# Designing a minibinder against an XRE family regulator

The target is a bacterial XRE family transcriptional regulator.

Target sequence: MGERGLSVGEKISKLRKDKRLTQSELAEMLDISKGYLSQIETGVRHPSLKIMKQLSVIFGVPVEYFIYENAEVNDSDIPEPIRVFFRTRAFSDRDIDELVSLFEWWRERKREQ

Starting binder: SDDDDDDDEDEIRRELLRMMKRIIRVSVELIDIVERRAKRSGNPDAPELVRMIIRMASSMTSPPIDLLHSLNN

Here is the predicted structure of the unmutated complex.
């Protein structure tokens, strides 16, 4: 019973446990209640598109991973994200600056360790 | 091993969670902007832009998650 046979809730539970996050921690990151996350992981509720996008961001997997039963995390699709990012300079510089500032702040704290 | 240590850990934990929530929010907003602009202008690079945003955001949350785990001991 590999990842290919997992429900969306089971995929979320597995990714959460792989990151060693408690349900409380992940629920807080998603800005939802722990009970609601538990319902998603057990299949009582289906996650919204917004929640699936948030999960994609947290776990580094495409949204399709949660939508299609056969979708897998594919490391061979890592190519060219840097080239594509440079093309996004057509987006608001403020959005990019904010993301970069958050990234730099974290790198500084990590190196100070 | 005193109350001082516990207060520092609690503050760091709160800051880590706050940062992660901000990164997630900003990243999803960026994805939404990319998708909305691609719908209007037909930008062929939108799927790759979204994938890069996802990878960058995930790489930004991994160190705070690791640090959070070290605080839970």
């Amino acid at each position: 019973m590999g990842e290919r046979g997992l429900s969306v809730g089971e995929k979320i539970s597995k990714l959460r446990k792989d990151k060693r996050l408690t349900q409380s921690e992940l629920a807080e990151m998603l800005d939802i209640s722990k009970g609601y996350l538990s319902q998603i992981e057990t299949g009582v509720r289906h996650p919204s598109l917004k929640i699936m996008k948030q999960l994609s961001v947290i776990f580094g997997v495409p949204v399709e991973y949660f939508i299609y039963e056969n979708a897998e995390v594919n490391d061979s699709d890592i190519p060219e994200p840097i080239r594509v990012f440079f093309r996004t300079r057509a987006f608001s510089d403020r959005d990019i600056d904010e993301l970069v500032s958050l990234f730099e702040w974290w790198r500084e704290r990590k190196r100070e360790q | 091993s005193d109350d001082d240590d516990d207060d520092d850990e609690d503050e760091i934990r709160r800051e880590l969670l706050r940062m992660m929530k901000r990164i997630i929010r900003v990243s999803v907003e960026l994805i939404d902007i990319v998708e909305r602009r691609a719908k209007r202008s037909g930008n062929p690079d939108a799927p790759e832009l979204v994938r890069m945003i996802i990878r960058m955001a995930s790489s930004m949350t991994s160190p705070p998650i690791d640090l959070l785990h070290s605080l839970n001991n």

All structures and outcomes here are computational predictions, judged at the binding interface rather than measured.

## Polar side chains on the binder's helix 2

Q: The binder's His69 hydrogen-bonds to the backbone of the target's Lys19 and Arg20 and rests against Arg20. What does His69→Asn do?

A: Predicted binding is improved. Asn69 keeps the bond to Lys19, and its compact amide may suit this backbone better than a ring, though the contacts alone do not explain the gain. This mutant becomes the template, the design on which further mutations are made.

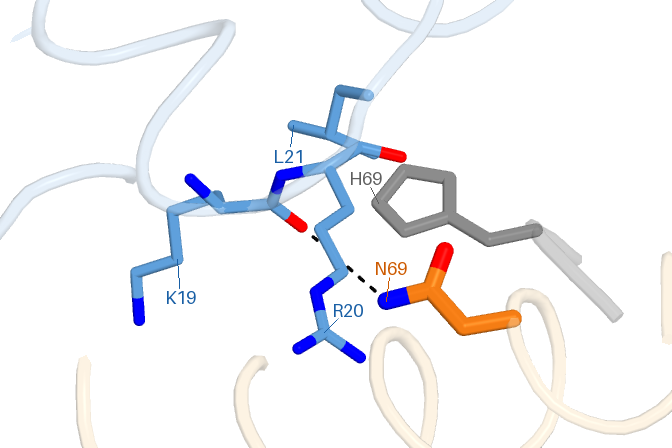
His69→Asn near the target's Lys19, Arg20 and Leu21, with the old side chain gray, the new one orange and target residues blue. Only one of the repeated predictions is pictured each time, with dashes for its possible hydrogen bonds; the text follows the consensus of the predictions, so the two can differ.

Q: The binder's Arg55 lies against the target's Asp75 and Ile78. How does Arg55→Ala fare?

A: Predicted binding is essentially unchanged. The pose shifts, and Ala55 only grazes the target's Ser76 and Ile78. The long, charged side chain seems to add little at this loop. The template keeps arginine.

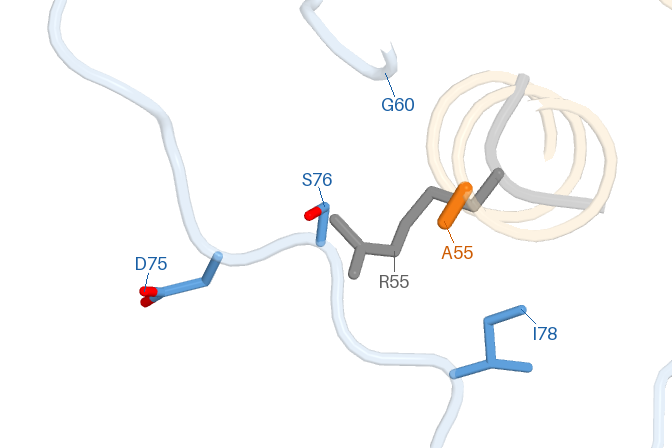
Arg55→Ala near the target's Asp75, Ser76 and Ile78.

## The face toward the target's Phe103

Q: Leu30, on the binder's helix 1, touches the target's Leu99 and Val100, while Asp45 on helix 2 has no steady partner. What follows from Leu30→Gln + Asp45→Glu?

A: Predicted binding is far weaker, and the binder can no longer be placed reliably. A polar amide against hydrophobic side chains is the likelier cause, but neither mutation is tested alone.

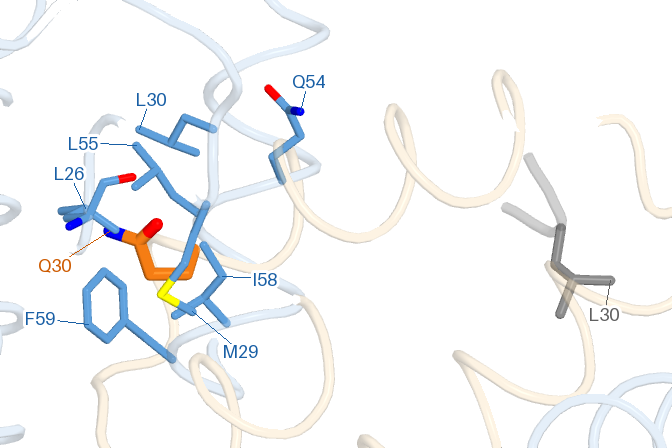
Leu30→Gln overlaid on the template's pose, with the target's Leu26, Met29 and Ile58.

Q: On the binder's helix 2, Leu49 contacts the target's Phe103 and Ala57 contacts its Val57. What about Leu49→Thr + Ala57→Gly?

A: The pair is predicted to be advantageous. Thr49 has no steady target contact, and Gly57 merely brushes Val57, so new contacts cannot account for the gain. Smaller residues may let the helix settle more comfortably, but neither can be credited separately. Both join Asn69 in the template.

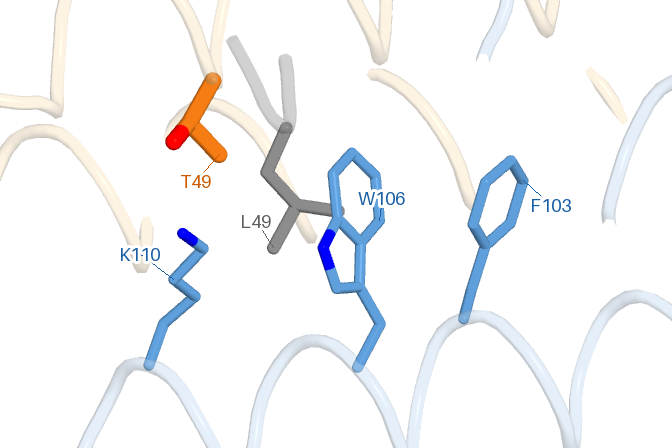
Leu49→Thr near the target's Phe103, Trp106 and Lys110.

Q: The binder's Met56 sits among the target's Ile78, Ile82, Phe86 and Phe103. What is the effect of Met56→Arg?

A: It is predicted to be severely damaging, and no trustworthy complex emerges. Methionine is flexible and nonpolar, well suited to such a cluster. Arginine would probably bury a charge there with nothing to balance it.

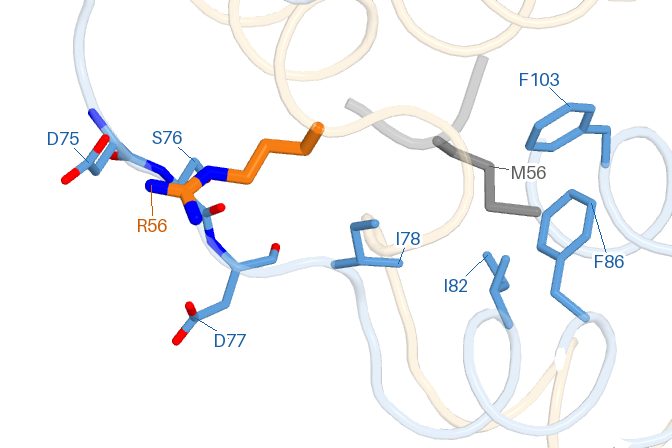
Met56→Arg overlaid on the template's pose, with the target's Ile78, Ile82, Phe86 and Phe103.

## Around the target's Met29 and Val57

Q: On the binder's helix 1, Met19 has no steady partner and Met20 touches the target's Met29. How does Met19→Val + Met20→Phe turn out?

A: Predicted binding is greatly reduced, and the pose moves. Phe20 still meets Met29, while Val19 and the binder's Leu30 reach the target's Leu102 and Phe86, respectively. However, the binder's Met56 loses the target's Phe103, and its Ser58 loses a hydrogen bond to the target's Ile58 backbone. The rigid ring may displace helix 2, though valine could contribute.

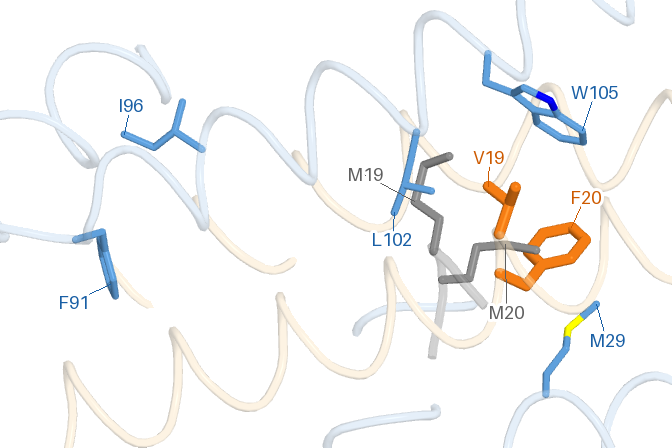
Met19→Val + Met20→Phe near the target's Met29, Leu102 and Trp105.

Q: The binder's Arg55 now hydrogen-bonds to the backbone of the target's Asn74 and Asp75. Its Ser58 bonds to the target's backbone at Val57, Ile58 and Gly60. What happens with Arg55→Ala + Ser58→Asn?

A: The combination is predicted to be tolerated. Ala55 has no lasting contact, again suggesting that arginine is dispensable. Asn58 keeps the bonds to Val57 and Ile58 and leans against Gly60, so another small polar residue can apparently do serine's job. The template stays as it is.

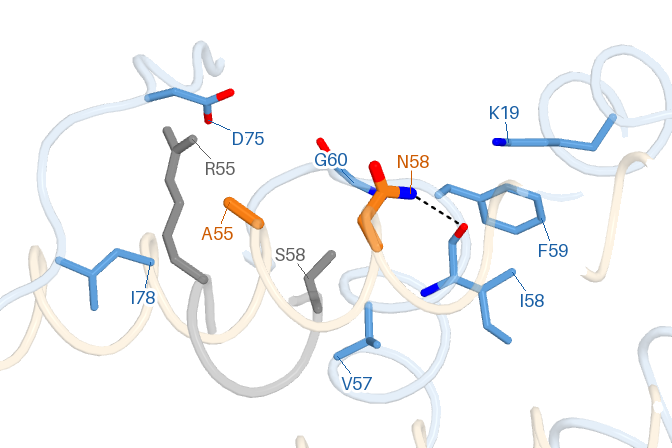
Arg55→Ala + Ser58→Asn near the target's Val57, Ile58, Gly60 and Asp75.

Q: The binder's Ser27 and Ile54 both touch the target's Val57, and Ile54 also meets its Ser56 and Gly60. What comes of Ser27→Arg + Ile54→Phe?

A: Predicted binding is much weaker, with no dependable placement of the binder. Both replacements add bulk where the two helices converge on Val57. Crowding is a plausible cause, and either mutation could be responsible.

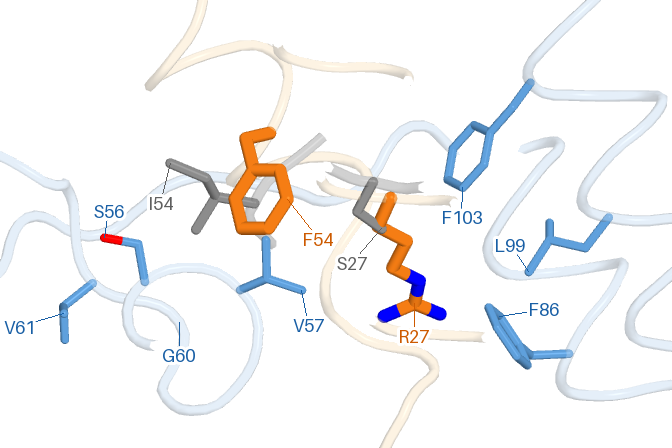
Ser27→Arg + Ile54→Phe overlaid on the template's pose, with the target's Ser56, Val57 and Gly60.

## Nonpolar contacts on both helices

Q: Met60, on the binder's helix 2, rests against the target's Phe86. What does Met60→Asp do?

A: Predicted binding is sharply reduced, and the model finds no convincing arrangement. Aspartate is short and charged, so it probably gives up the nonpolar contact with the ring while also being costly to pull out of water.

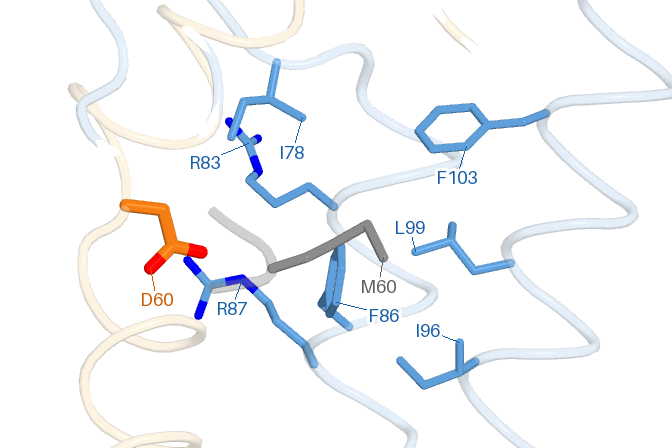
Met60→Asp overlaid on the template's pose, with the target's Arg83, Phe86 and Arg87.

Q: The binder's Met20 touches the target's Met29, and Val26, further along helix 1, has no steady partner. How does Met20→Phe + Val26→Ala fare?

A: This mutant's predicted binding is far weaker. Phe20 retains Met29, and Ala26 just reaches the target's Ile96. On helix 2, Arg55, Met56 and Ser58 lose their links to the target's Asp75, Phe103 and Ile58, respectively. The Phe103 and Ile58 losses also accompany the earlier Phe20 mutant, which casts suspicion on the ring without isolating it.

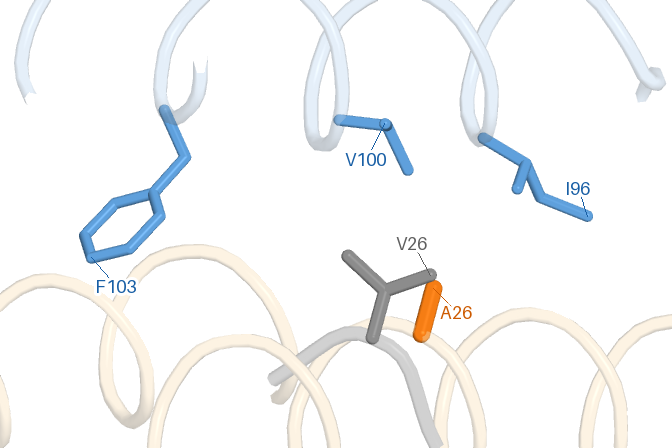
Val26→Ala near the target's Ile96, Val100 and Phe103.

Q: Ile24, on the binder's helix 1, nestles among the target's Met29, Gln54 and Ile58. What about Ile24→Trp?

A: The mutation is predicted to be highly damaging, leaving the binder's position uncertain. Tryptophan is also hydrophobic, so shape is the likely problem: a space that suits isoleucine may not admit a broad, rigid double ring.

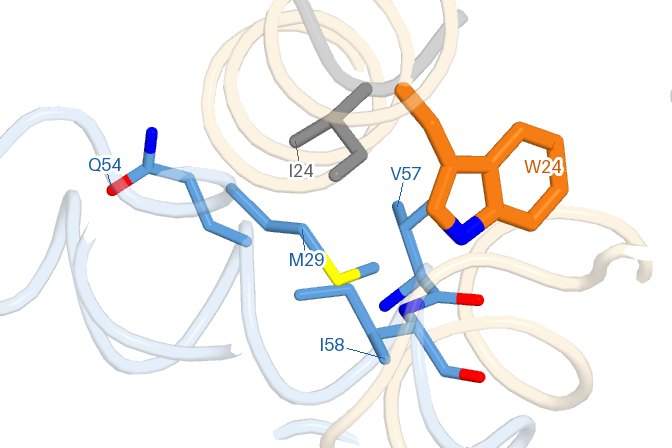
Ile24→Trp overlaid on the template's pose, with the target's Met29, Gln54, Val57 and Ile58.

## From the target's Lys53 to its Glu25

Q: The binder's Glu35 forms a salt bridge with the target's Lys53, and its Ser59 lightly touches the target's Ile78. What follows from Glu35→Met + Ser59→Leu?

A: Predicted binding is about the same. Met35 has no steady partner, and Leu59 still only skims Ile78. The binder's Ile31 and Met56 also lose the target's Lys53 and Phe103, respectively. The salt bridge seems expendable, perhaps because the binder's Asp32 can pair with the same lysine. Neither mutation is kept.

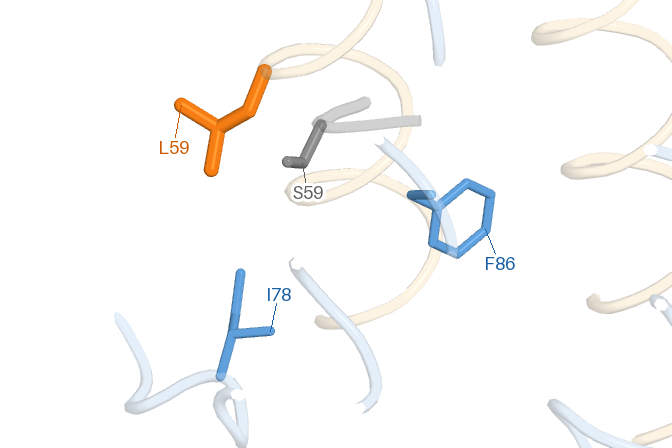
Ser59→Leu near the target's Ile78 and Phe86.

Q: The binder's Ile31 lies along the target's Lys53, and its Met60 contacts the target's Phe86. What is the result of Ile31→Val + Met60→Tyr?

A: Predicted binding is greatly reduced. Yet Val31 keeps Lys53, and Tyr60 touches the target's Phe86 and Phe91 while hydrogen-bonding to the backbone of its Arg83 and Arg87. The binder's Ser58 even gains a bond to the target's Val57 backbone. These contacts do not explain the loss. Tyrosine may fit only with strain, but valine cannot be ruled out.

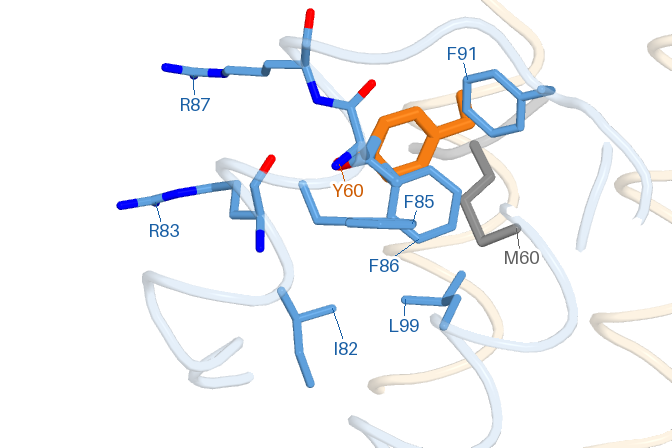
Met60→Tyr near the target's Arg83, Phe86, Arg87 and Phe91.

Q: Leu68, near the end of the binder's helix 2, leans on the target's Glu25. How does Leu68→Met turn out?

A: The swap is predicted to be tolerated. Met68 keeps the contact, although the binder's Asn72 loses its hydrogen bond to Glu25. A nonpolar side chain of similar size seems to serve equally well here. The template retains leucine.

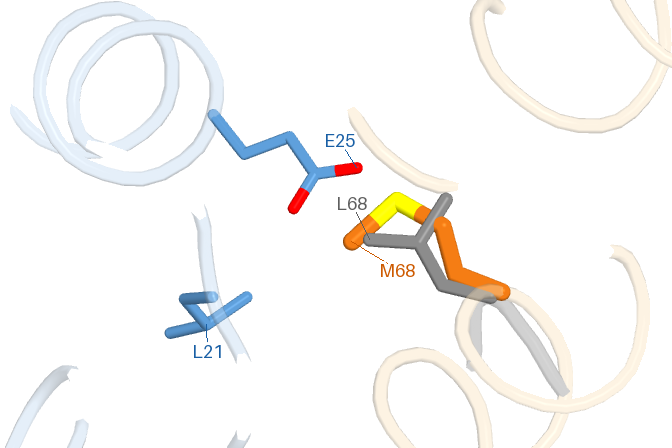
Leu68→Met beside the target's Leu21 and Glu25, with the template overlaid on the mutant's pose.

Q: The binder's Glu35 pairs with the target's Lys53, and its Thr61 grazes the target's Val57 and Ile58. What happens with Glu35→Lys + Thr61→Tyr?

A: Predicted binding becomes far weaker, and no reliable complex is found. Since the Met35 mutant manages without the salt bridge, its loss alone is an unlikely explanation. Lys35 may repel Lys53, Tyr61 may crowd the target's helix, or both.

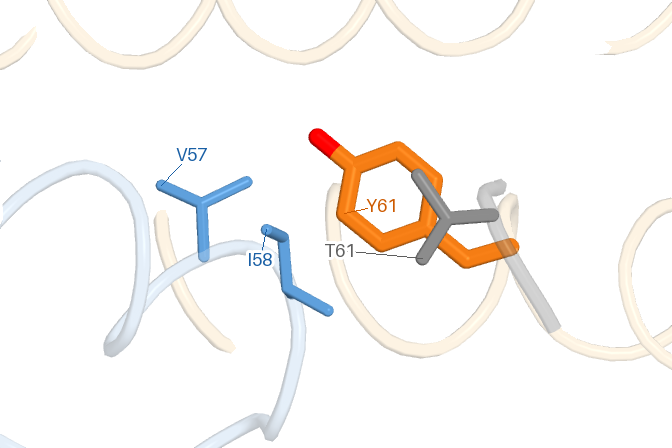
Thr61→Tyr overlaid on the template's pose, with the target's Val57 and Ile58.

## The target's Phe86 and Met29 patches

Q: The binder's Arg37 has no steady partner, while its Met56 contacts the target's Ile78, Ile82, Phe86 and Phe103. What does Arg37→Glu + Met56→Arg do?

A: The pair is predicted to be very damaging, with no credible bound structure. Met56→Arg does the same alone, presumably by putting charge in a hydrophobic cluster. Glu37 offers no rescue, and its own effect remains unknown.

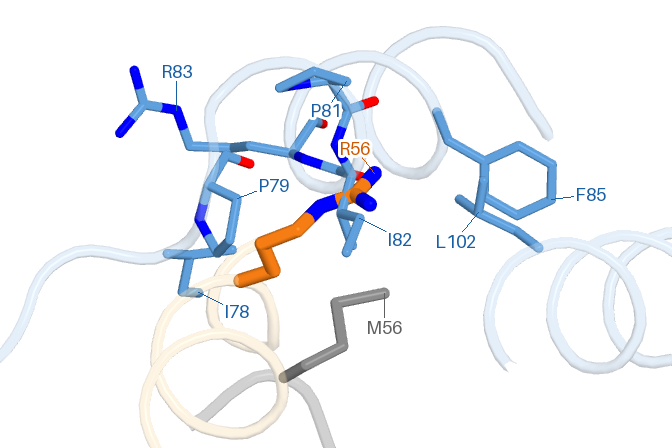
Met56→Arg overlaid on the template's pose, with the target's Ile78, Ile82 and Phe85.

Q: The binder's Ile24 meets the target's Met29, Gln54 and Ile58, and its Glu35 pairs with the target's Lys53. What comes of Ile24→Tyr + Glu35→Tyr?

A: Predicted binding is drastically reduced, and the binder finds no well-defined position. The result echoes Ile24→Trp and fits the idea that position 24 lacks room for a large ring, though Tyr35 may share the blame.

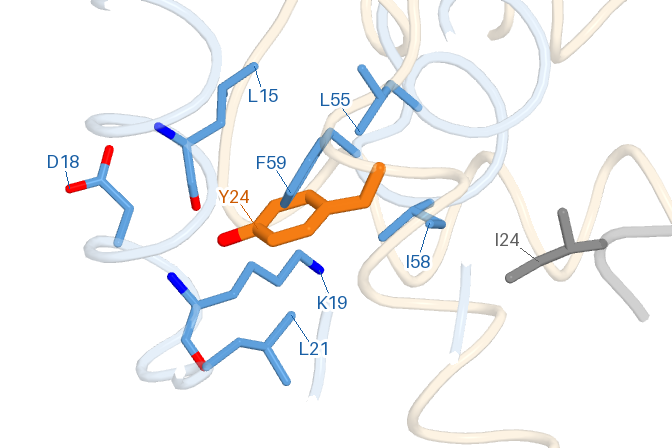
Ile24→Tyr overlaid on the template's pose, with the target's Leu21, Ile58 and Phe59.

Q: Lys21, on the binder's helix 1, lies across the target's Glu28 and Met29. What about Lys21→Ile?

A: Predicted binding is much weaker, and the modelled complex is unreliable. Lysine can lay its long carbon chain against methionine while holding a positive charge near glutamate. Shorter, branched and uncharged, isoleucine probably cannot fill that double role.

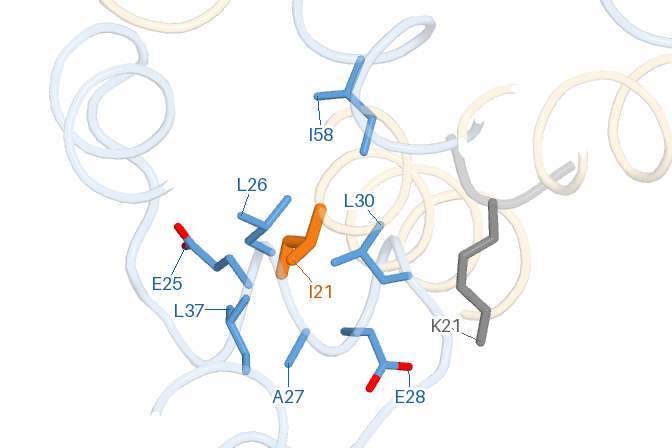
Lys21→Ile overlaid on the template's pose, with the target's Glu25, Leu26 and Glu28.

Q: The binder's Met60 contacts the target's Phe86. How does Met60→Ala fare?

A: Predicted binding is reduced, though less than with aspartate. The pose shifts, and Ala60 leaves Phe86 to brush the target's Trp106. The binder's Leu30 picks up the target's Phe91, while its Arg55 loses contact with the target's Asp75. Alanine avoids a charge but seems too short to replace methionine.

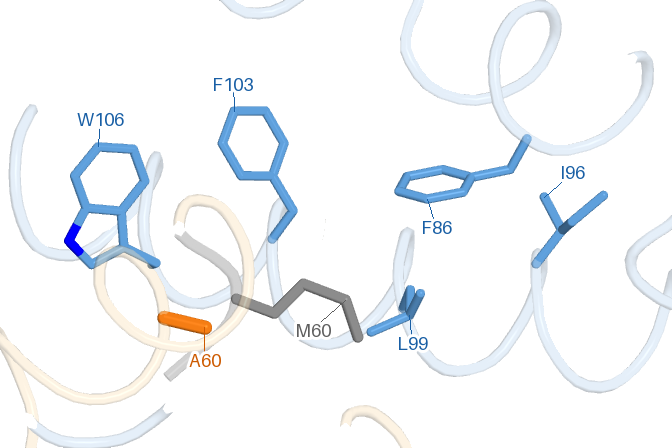
Met60→Ala near the target's Phe86, Phe103 and Trp106.

## The whole interface

The best design carries Leu49→Thr + Ala57→Gly + His69→Asn. Its predicted binding is stronger than the starting binder's, and its interface is modelled with confidence.

Final binder: SDDDDDDDEDEIRRELLRMMKRIIRVSVELIDIVERRAKRSGNPDAPETVRMIIRMGSSMTSPPIDLLNSLNN

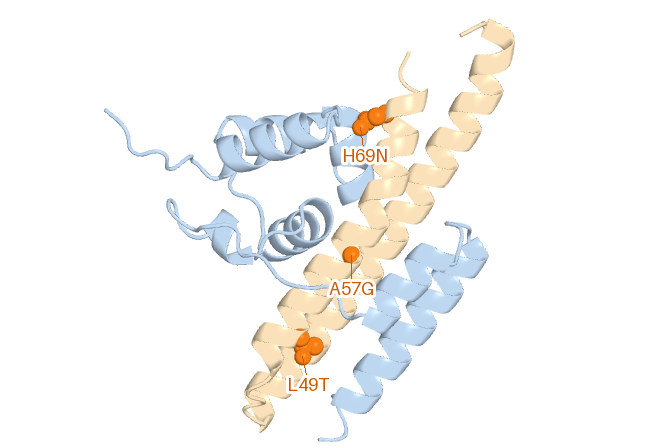
The final complex, with the target pale blue, the binder pale orange and side chains that differ from the start as orange spheres.

The predictions favor flexible, nonpolar methionines at binder positions 56 and 60, facing the target's hydrophobic cluster around Phe86. On helix 1, they favor Ile24 against the target's Met29, Gln54 and Ile58, and the long, positive Lys21 beside its Glu28. Paired mutations argue more tentatively for keeping the binder's Met20, Ser27, Leu30 and Ile54.

Small polar side chains suit contacts with the target's backbone: serine or asparagine at binder position 58, and asparagine at 69. Thr49 and Gly57 are favored as a pair, while the binder's Arg55, Glu35 and Leu68 allow some substitution.

The predictions disfavor charge at binder positions 56 and 60, a very short side chain at 60, isoleucine at 21, and large rings at 24 and probably 20. Extra contacts alone do not ensure stronger predicted binding; this target appears to reward side chains whose size and polarity match the space they occupy.